Scientist: The target is a gammaproteobacterial holo-[acyl-carrier-protein] synthase: MIVGTGIDLVQISRIEQVYEKRGERFASHVLHAAEFAEYEKSLYKGRLLAKRFAVKEAATKALGTGQARRVLLRHFYIQHDEHGKPLLMADGEADRLCKELGINSMHVSIADENEYAIASVILERSP

The starting nanobody is: DVQLQASGGGSVQAGGSLRLSCVASQNIVENYIMGWYRQVPGSQRERVALIDFSVTVYAGSVEGRFTISRDNAKNSIYLQMNNLKPEDSAVYYCRAFIDDFYWGQGTQVTVSS

Computed backbone of the complex, before any changes:
């Protein structure tokens, strides 16, 4: 059963400009600790952050709580399976809310082109 | 405004253990990324360990030997360092990842052969 869906479109240059001005301060608002090793190695940190921002905004929209629950972007993080497929994970308040709603599957797809990143998230409760 | 007080450094022989502590002046440990960094003179600070909600991450050079933990009631994080090697000798800093990044004063760890 699909519990929620979310989509987010992000202009990469806008995120790159924020990152240029704020650096790691911005990164720490977007990233979970599990993502810092990848972030540190990235040659295109602003572009990475734009994609993560899009994913995490889409995930927040899929939960459908807005600001009623203190769900933060860094409550989500991306891991990769052995083939490089992104896997969406939750921690903190996002994880607690997922457990309350019986959400046990999260699906993410990410695409980017020149100026934009887009992310789609589907949240499921499966028996 | 946030102050981080790191302690527990000292001298130990290779193979020994130390436990570092870091106390925050405000209730930040539960809701922010916290971490330990280390610095050898002439080098940049390097990440040793981070803790964020239910997840801990480690630099490859310390994985399996070091354990980061926190106690939210005491507004503190810890670094348990086991099987210490001479290469672990450094000044260790705790860090809070908030809008104005905060670093504790360093605590010296010296591991002799």
């Amino acid at each position: 059963m699909i519990v929620g869906t979310g989509i987010d479109l992000v202009q990469i240059s806008r995120i790159e400009q924020v990152y240029e001005k704020r650096g790691e301060r911005f990164a720490s608002h977007v990233l979970h600790a599990a993502e810092f090793a990848e972030y540190e190695k990235s040659l295109y940190k602003g572009r990475l952050l734009a994609k993560r921002f899009a994913v995490k905004e889409a995930a927040t929209k899929a939960l459908g709580t807005g600001q009623a629950r203190r769900v933060l972007l860094r409550h989500f993080y991306i891991q990769h399976d052995e083939h490089g497929k992104p896997l969406l994970m939750a921690d903190g308040e996002a994880d607690r809310l997922c457990k309350e709603l019986g959400i046990n599957s999260m699906h993410v797809s990410i695409a980017d082109e020149n100026e934009y990143a887009i992310a789609s998230v589907i949240l499921e409760r499966s028996p | 405004d946030v102050q981080l007080q790191a302690s527990g450094g000292g001298s130990v022989q290779a193979g020994g253990s130390l436990r570092l502590s870091c106390v925050a002046s405000q209730n930040i440990v539960e809701n922010y990324i916290m971490g330990w960094y280390r610095q050898v003179p002439g080098s940049q600070r390097e990440r040793v360990a981070l803790i964020d909600f239910s997840v801990t991450v480690y630099a490859g050079s310390v994985e399996g030997r070091f354990t980061i933990s926190r106690d939210n009631a005491k507004n503190s994080i810890y670094l348990q360092m086991n099987n210490l090697k001479p290469e672990d000798s450094a000044v260790y800093y705790c860090r809070a990842f908030i809008d104005d990044f905060y670093w504790g004063q360093g605590t010296q760890v010296t591991v002799s052969s």

Where do they meet?

Colleague: The structures and binding changes are all predictions, not measurements. Numbering is sequential along each chain. The site is mostly helical. The binder's CDR2 covers target His32, Ala33 and Phe36 and reaches the Asp91 loop. CDR1 meets target Ala33, Phe36 and Arg74, while CDR3 lies along target Glu24, Arg25, Ser28 and His29.

Scientist: How does a candidate with Ile33His, Ser54Thr and Asp100Gly fare?

Colleague: It scores far below the start. Originally, binder Ile33 rests against target Ala33 and Phe36, Ser54 hydrogen-bonds to target Asp91, and Asp100 pairs with target Arg25. The mutant cannot be placed reliably, so the cause is unclear.

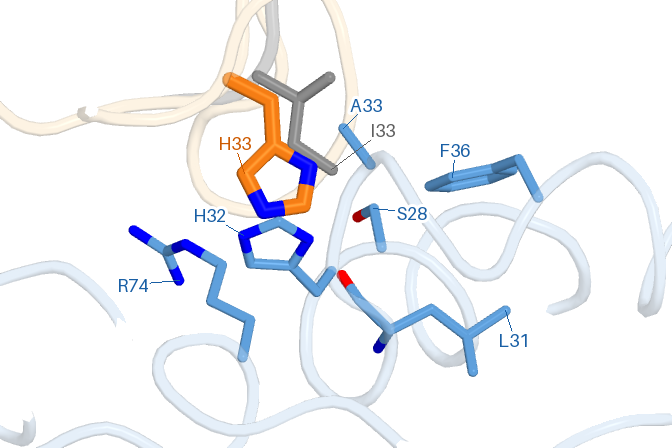
Ile33His near target Ser28, Ala33 and Phe36, with the old side chain gray, the new one orange and target residues blue. Here and below, any dashes link polar atoms that lie close in one sampled model; the text follows the consensus of the predictions, so the two can differ.

Scientist: What about Ser54Thr, Val57Ile and Ile98Val?

Colleague: That also scores far below the start, with an uncertain pose. Binder Val57 originally touches target Ala33 and Ala34, while Ile98 has no steady partner. Both candidates share Ser54Thr, hinting that an extra methyl disturbs the bonds to target Asp91.

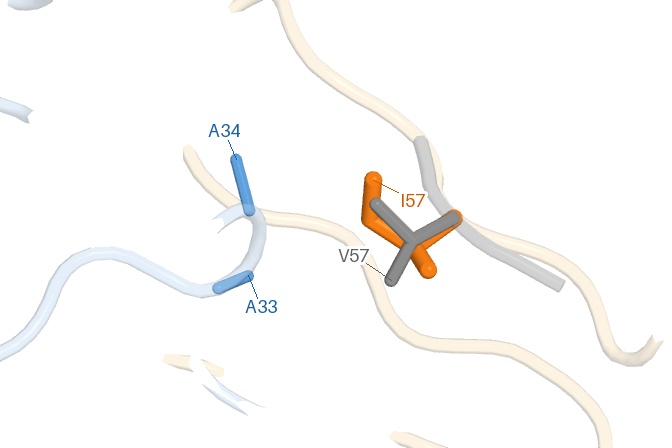
Val57Ile beside target Ala33 and Ala34.

Scientist: And Ile33His, Thr56Ala and Ile98Val?

Colleague: Together they are predicted to strengthen binding, and become the running best. In CDR1, His33 hydrogen-bonds to the backbone of target Ser28 and Leu31, which isoleucine's side chain cannot do. That may help, though no mutation is isolated. Binder Ala56 makes no lasting contact, and Val98 only grazes target His29 and Arg74.

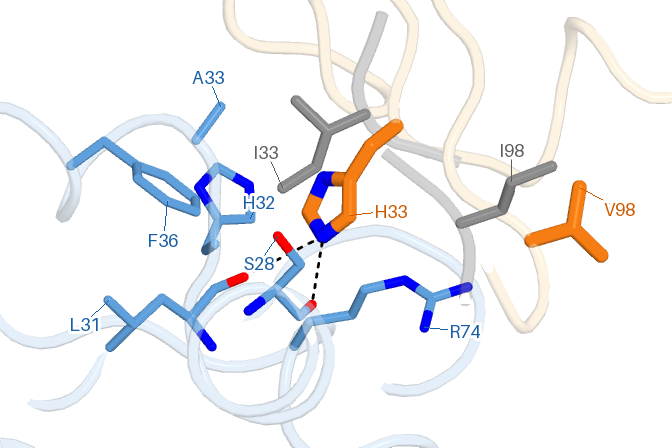
Ile33His and Ile98Val with target Ser28, Leu31 and Arg74.

Scientist: On that background, what do Asp52Tyr, Phe53His and Val55Lys do?

Colleague: They are predicted to destabilize the complex greatly, leaving no dependable pose. In the running best, Asp52 hydrogen-bonds to the target's Ala33 backbone, Phe53 lies against target His75, Asp91 and Gly92, and Val55 touches target His32. Tyrosine may be too bulky to replace that aspartate.

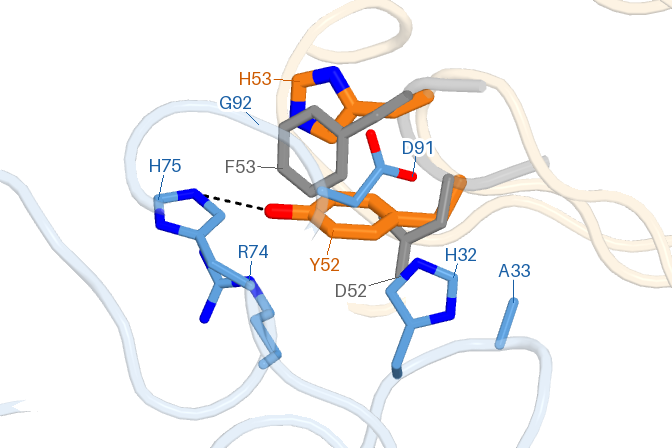
Asp52Tyr and Phe53His near target Ala33, His75 and Asp91.

Scientist: How about His33Tyr, Ser54Lys and Phe101Glu?

Colleague: This candidate scores far below the running best. It replaces two hydrogen-bonding residues and removes a CDR3 ring from target Glu24, Arg25 and Ser28. Larger side chains at binder positions 33 and 54 may fit poorly, but the model is too uncertain to tell.

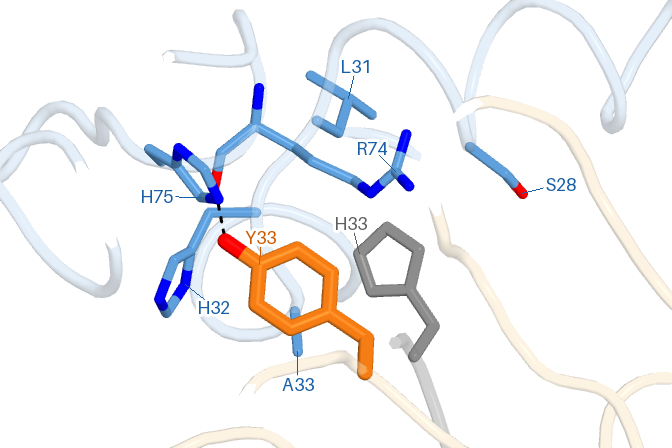
His33Tyr beside target Ser28, Leu31 and His32.

Scientist: What follows from Val55Leu, Arg95Asn and Phe101Tyr?

Colleague: Binding is predicted to weaken sharply, and no clear pose emerges. Neutral asparagine cannot keep binder Arg95's salt bridge to target Glu24, while the other mutations enlarge side chains that meet target His32 and Arg25. Any of them could contribute.

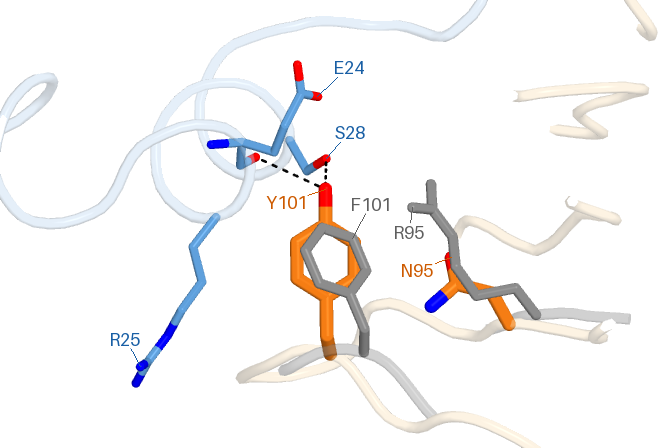
Phe101Tyr and Arg95Asn with target Glu24, Arg25 and Ser28.

Scientist: And His33Ile, Leu50Gln and Val55Leu?

Colleague: They score far below the running best. Restoring isoleucine removes the histidine's hydrogen-bonding groups, and glutamine puts a polar amide where binder Leu50 covers target Ala33 and Phe36. Both seem costly, although there is no trustworthy structure to check.

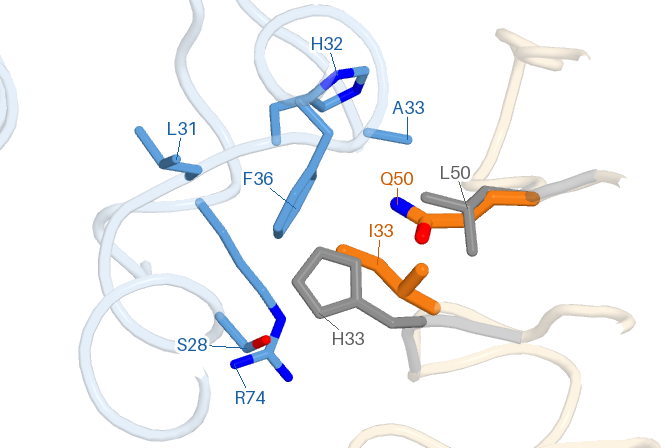
His33Ile and Leu50Gln, overlaid on the earlier design's pose, near target Ser28, Leu31, Ala33 and Phe36.

Scientist: What happens with Phe53Tyr, Val98Thr and Phe101Asp?

Colleague: The set is predicted to destabilize the complex severely. Each mutation makes a hydrophobic residue more polar, including the CDR2 ring against target His75 and Gly92. Burying a hydroxyl there could be unfavorable, but the new contacts are unresolved.

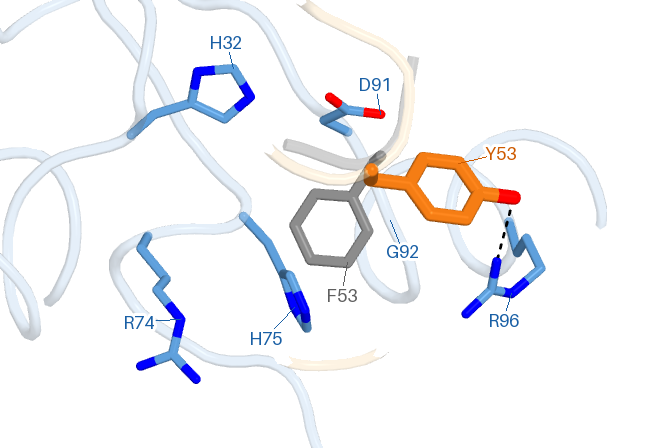
Phe53Tyr among target Arg74, His75, Asp91 and Gly92.

Scientist: Suppose the mutations are Asp52Val, Asp100Leu and Phe101Pro.

Colleague: That scores far below the running best, with no settled placement. Valine cannot reproduce the aspartate's hydrogen bond to target Ala33, leucine cannot form a salt bridge with target Arg25, and proline may distort CDR3.

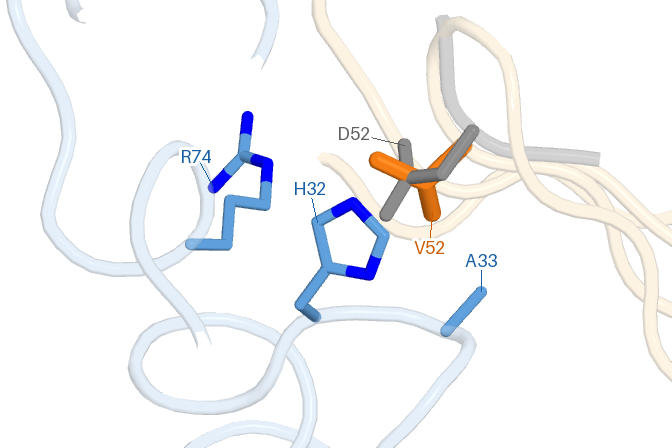
Asp52Val beside target His32, Ala33 and Arg74.

Scientist: How do Met34Val, Val57Ile and Phe101Asp fare?

Colleague: They are predicted to stabilize the complex, and all three carry forward. Binder Ile57 reaches target Ala33 and Ala34, where valine in the previous best reaches only Ala33, so the extra carbon may improve packing. Binder Val34 and Asp101 have no steady target contacts. The design improves despite losing Phe101's packing and Arg95's salt bridge, suggesting both are dispensable.

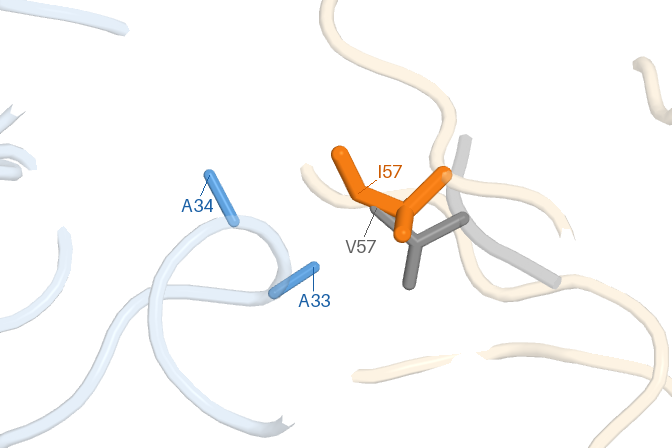
Val57Ile with target Ala33 and Ala34.

Scientist: What about Leu50Glu, Ile51Met and Phe53Leu?

Colleague: These CDR2 mutations are predicted to weaken binding greatly, and the pose is unreliable. Glutamate brings charge to the nonpolar patch at target Ala33 and Phe36, while leucine lacks the flat ring that meets target His75. Either could hurt. The original binder Ile51 only brushes target Ala33.

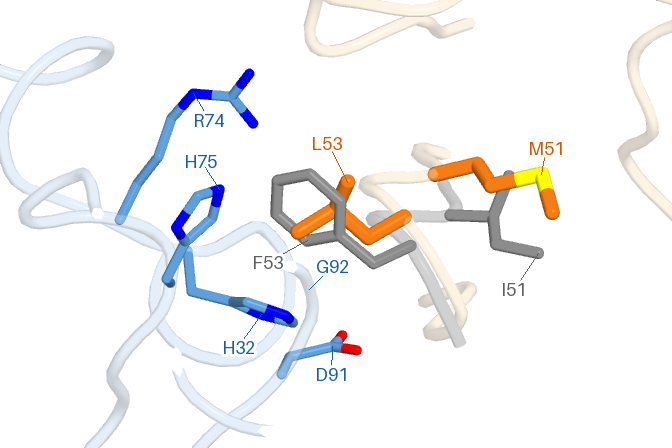
Phe53Leu and Ile51Met near target His32, His75 and Asp91.

Scientist: And Ile28Ser, Val98Leu and Asp100Gly?

Colleague: This candidate scores above the running best and replaces it. In CDR3, Leu98 keeps valine's contacts with target His29 and Arg74 and adds target Ser28, plausibly through its longer reach. Binder position 28 has no steady contact before or after, and Asp100 gives up only a faint touch on target Arg25. Binder Val55 also gains a backbone hydrogen bond to target Asp91, so the credit may be shared.

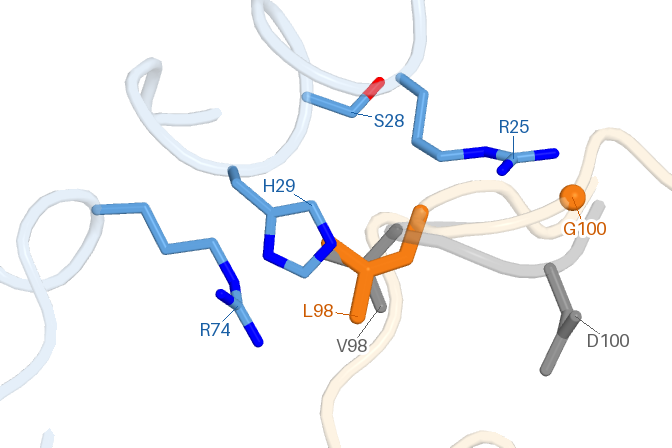
Val98Leu and Asp100Gly with target Arg25, Ser28, His29 and Arg74.

Scientist: What do Leu50Met, Phe53Ile and Leu98Ile do?

Colleague: They score far below the running best, without a convincing pose. All three positions stay hydrophobic, which suggests that shape matters somewhere among their contacts with target Phe36, His75 and His29.

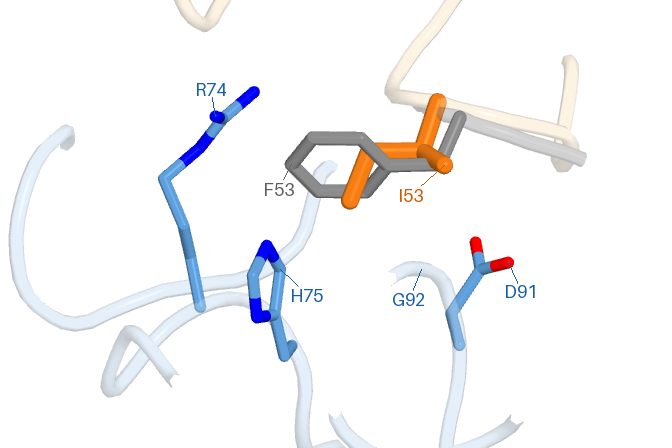
Phe53Ile near target Arg74, His75, Asp91 and Gly92.

Scientist: How about Asp52Ile, Leu98Thr and Asp99Tyr?

Colleague: They are predicted to destabilize the complex heavily. The replaced aspartates hydrogen-bond to target Ala33 and His29, respectively, and threonine is shorter and more polar than leucine. Lost bonds and packing are plausible causes, though the mutant's placement is uncertain.

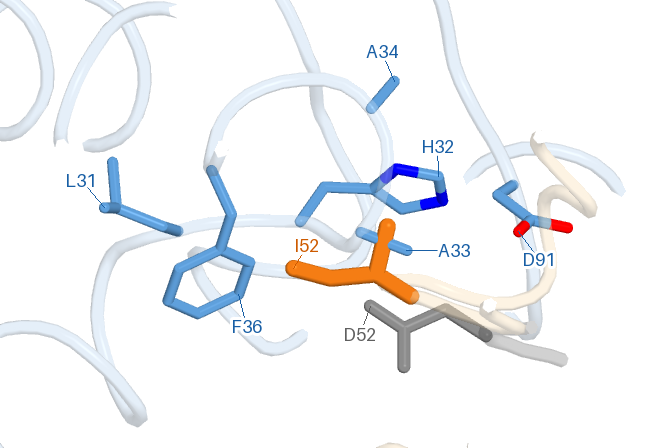
Asp52Ile, superimposed on the earlier design's pose, near target His32, Ala33 and Ala34.

Scientist: And His33Tyr, Ile57Val and Leu98Ile?

Colleague: That candidate scores far below the running best. Binder Tyr33 keeps the bonds to the backbone of target Ser28 and Leu31, and Val57 still meets both target alanines. Ile98, however, only skims target Ser28, His29 and Arg74. Branching near the backbone may suit this spot less well, though the contacts hardly explain so large a drop.

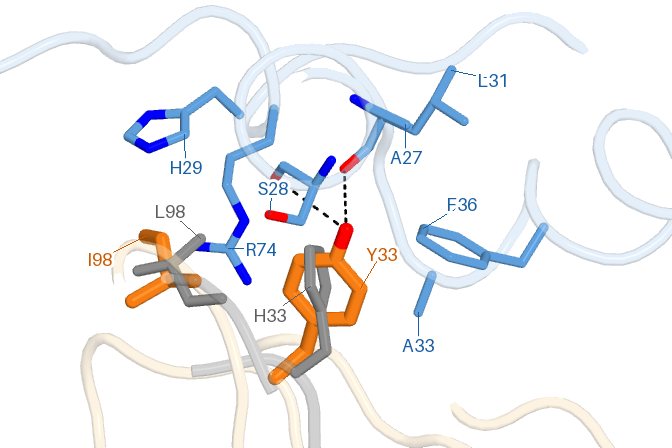
His33Tyr and Leu98Ile with target Ser28, His29, Leu31 and Arg74.

Scientist: What happens with Asn31Gln, Phe53Asn and Leu98Asn?

Colleague: Binding is predicted to weaken greatly. In CDR1, Gln31 retains the backbone hydrogen bond to target Arg74. Binder Asn53 loses the ring's contacts with target Arg74 and His75, Asn98 scarcely reaches the target, and Val55 loses its bond to target Asp91. Small amides probably leave these surfaces poorly covered.

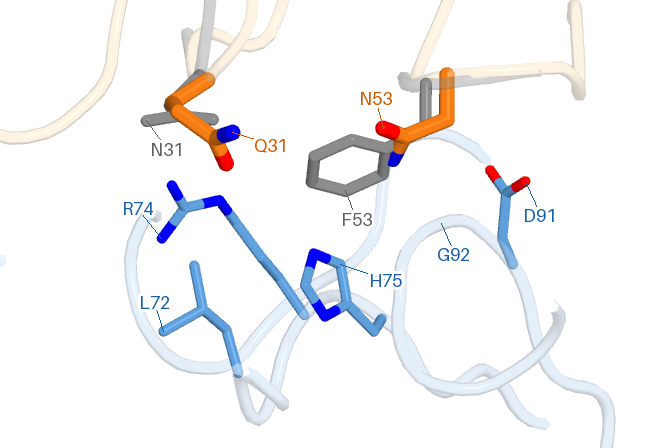
Phe53Asn and Asn31Gln near target Arg74, His75 and Asp91.

Scientist: Which design is best overall?

Colleague: The one carrying Ile28Ser, Ile33His, Met34Val, Thr56Ala, Val57Ile, Ile98Leu, Asp100Gly and Phe101Asp. It scores far above the start, with a confidently modelled interface: DVQLQASGGGSVQAGGSLRLSCVASQNSVENYHVGWYRQVPGSQRERVALIDFSVAIYAGSVEGRFTISRDNAKNSIYLQMNNLKPEDSAVYYCRAFLDGDYWGQGTQVTVSS

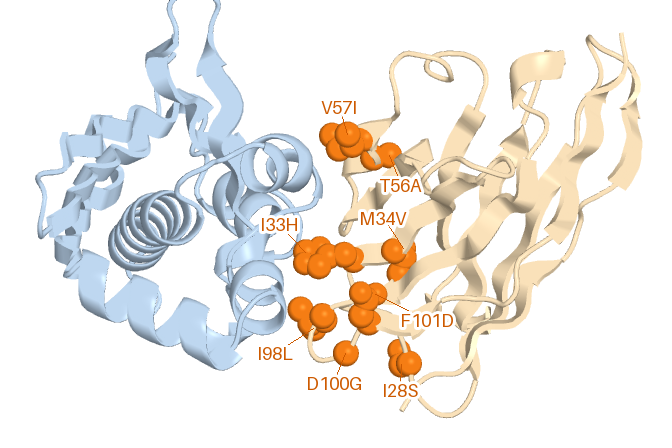
The final complex, with the target pale blue, the binder pale orange and side chains that differ from the start as orange spheres.

Scientist: So what does this target want from a binder?

Colleague: The predictions favor histidine at binder position 33, bonding to the backbone of target Ser28 and Leu31, and small polar partners elsewhere: Asp52 for target Ala33, Ser54 for target Asp91, and Asp99 for target His29. Around these they favor well-shaped hydrophobic residues: Leu50 on target Phe36, Phe53 on target Arg74 and His75, Ile57 on target Ala33 and Ala34, and Leu98 on target Ser28 and His29. Framework Arg47 retains its salt bridge to target Glu40, whereas those from binder positions 95 and 100 appear expendable.

They argue against polar residues at binder position 50, hydrophobic ones at 52, replacing Phe53, enlarging Ser54 or making position 98 polar. Because the mutations come in groups, each preference remains an inference.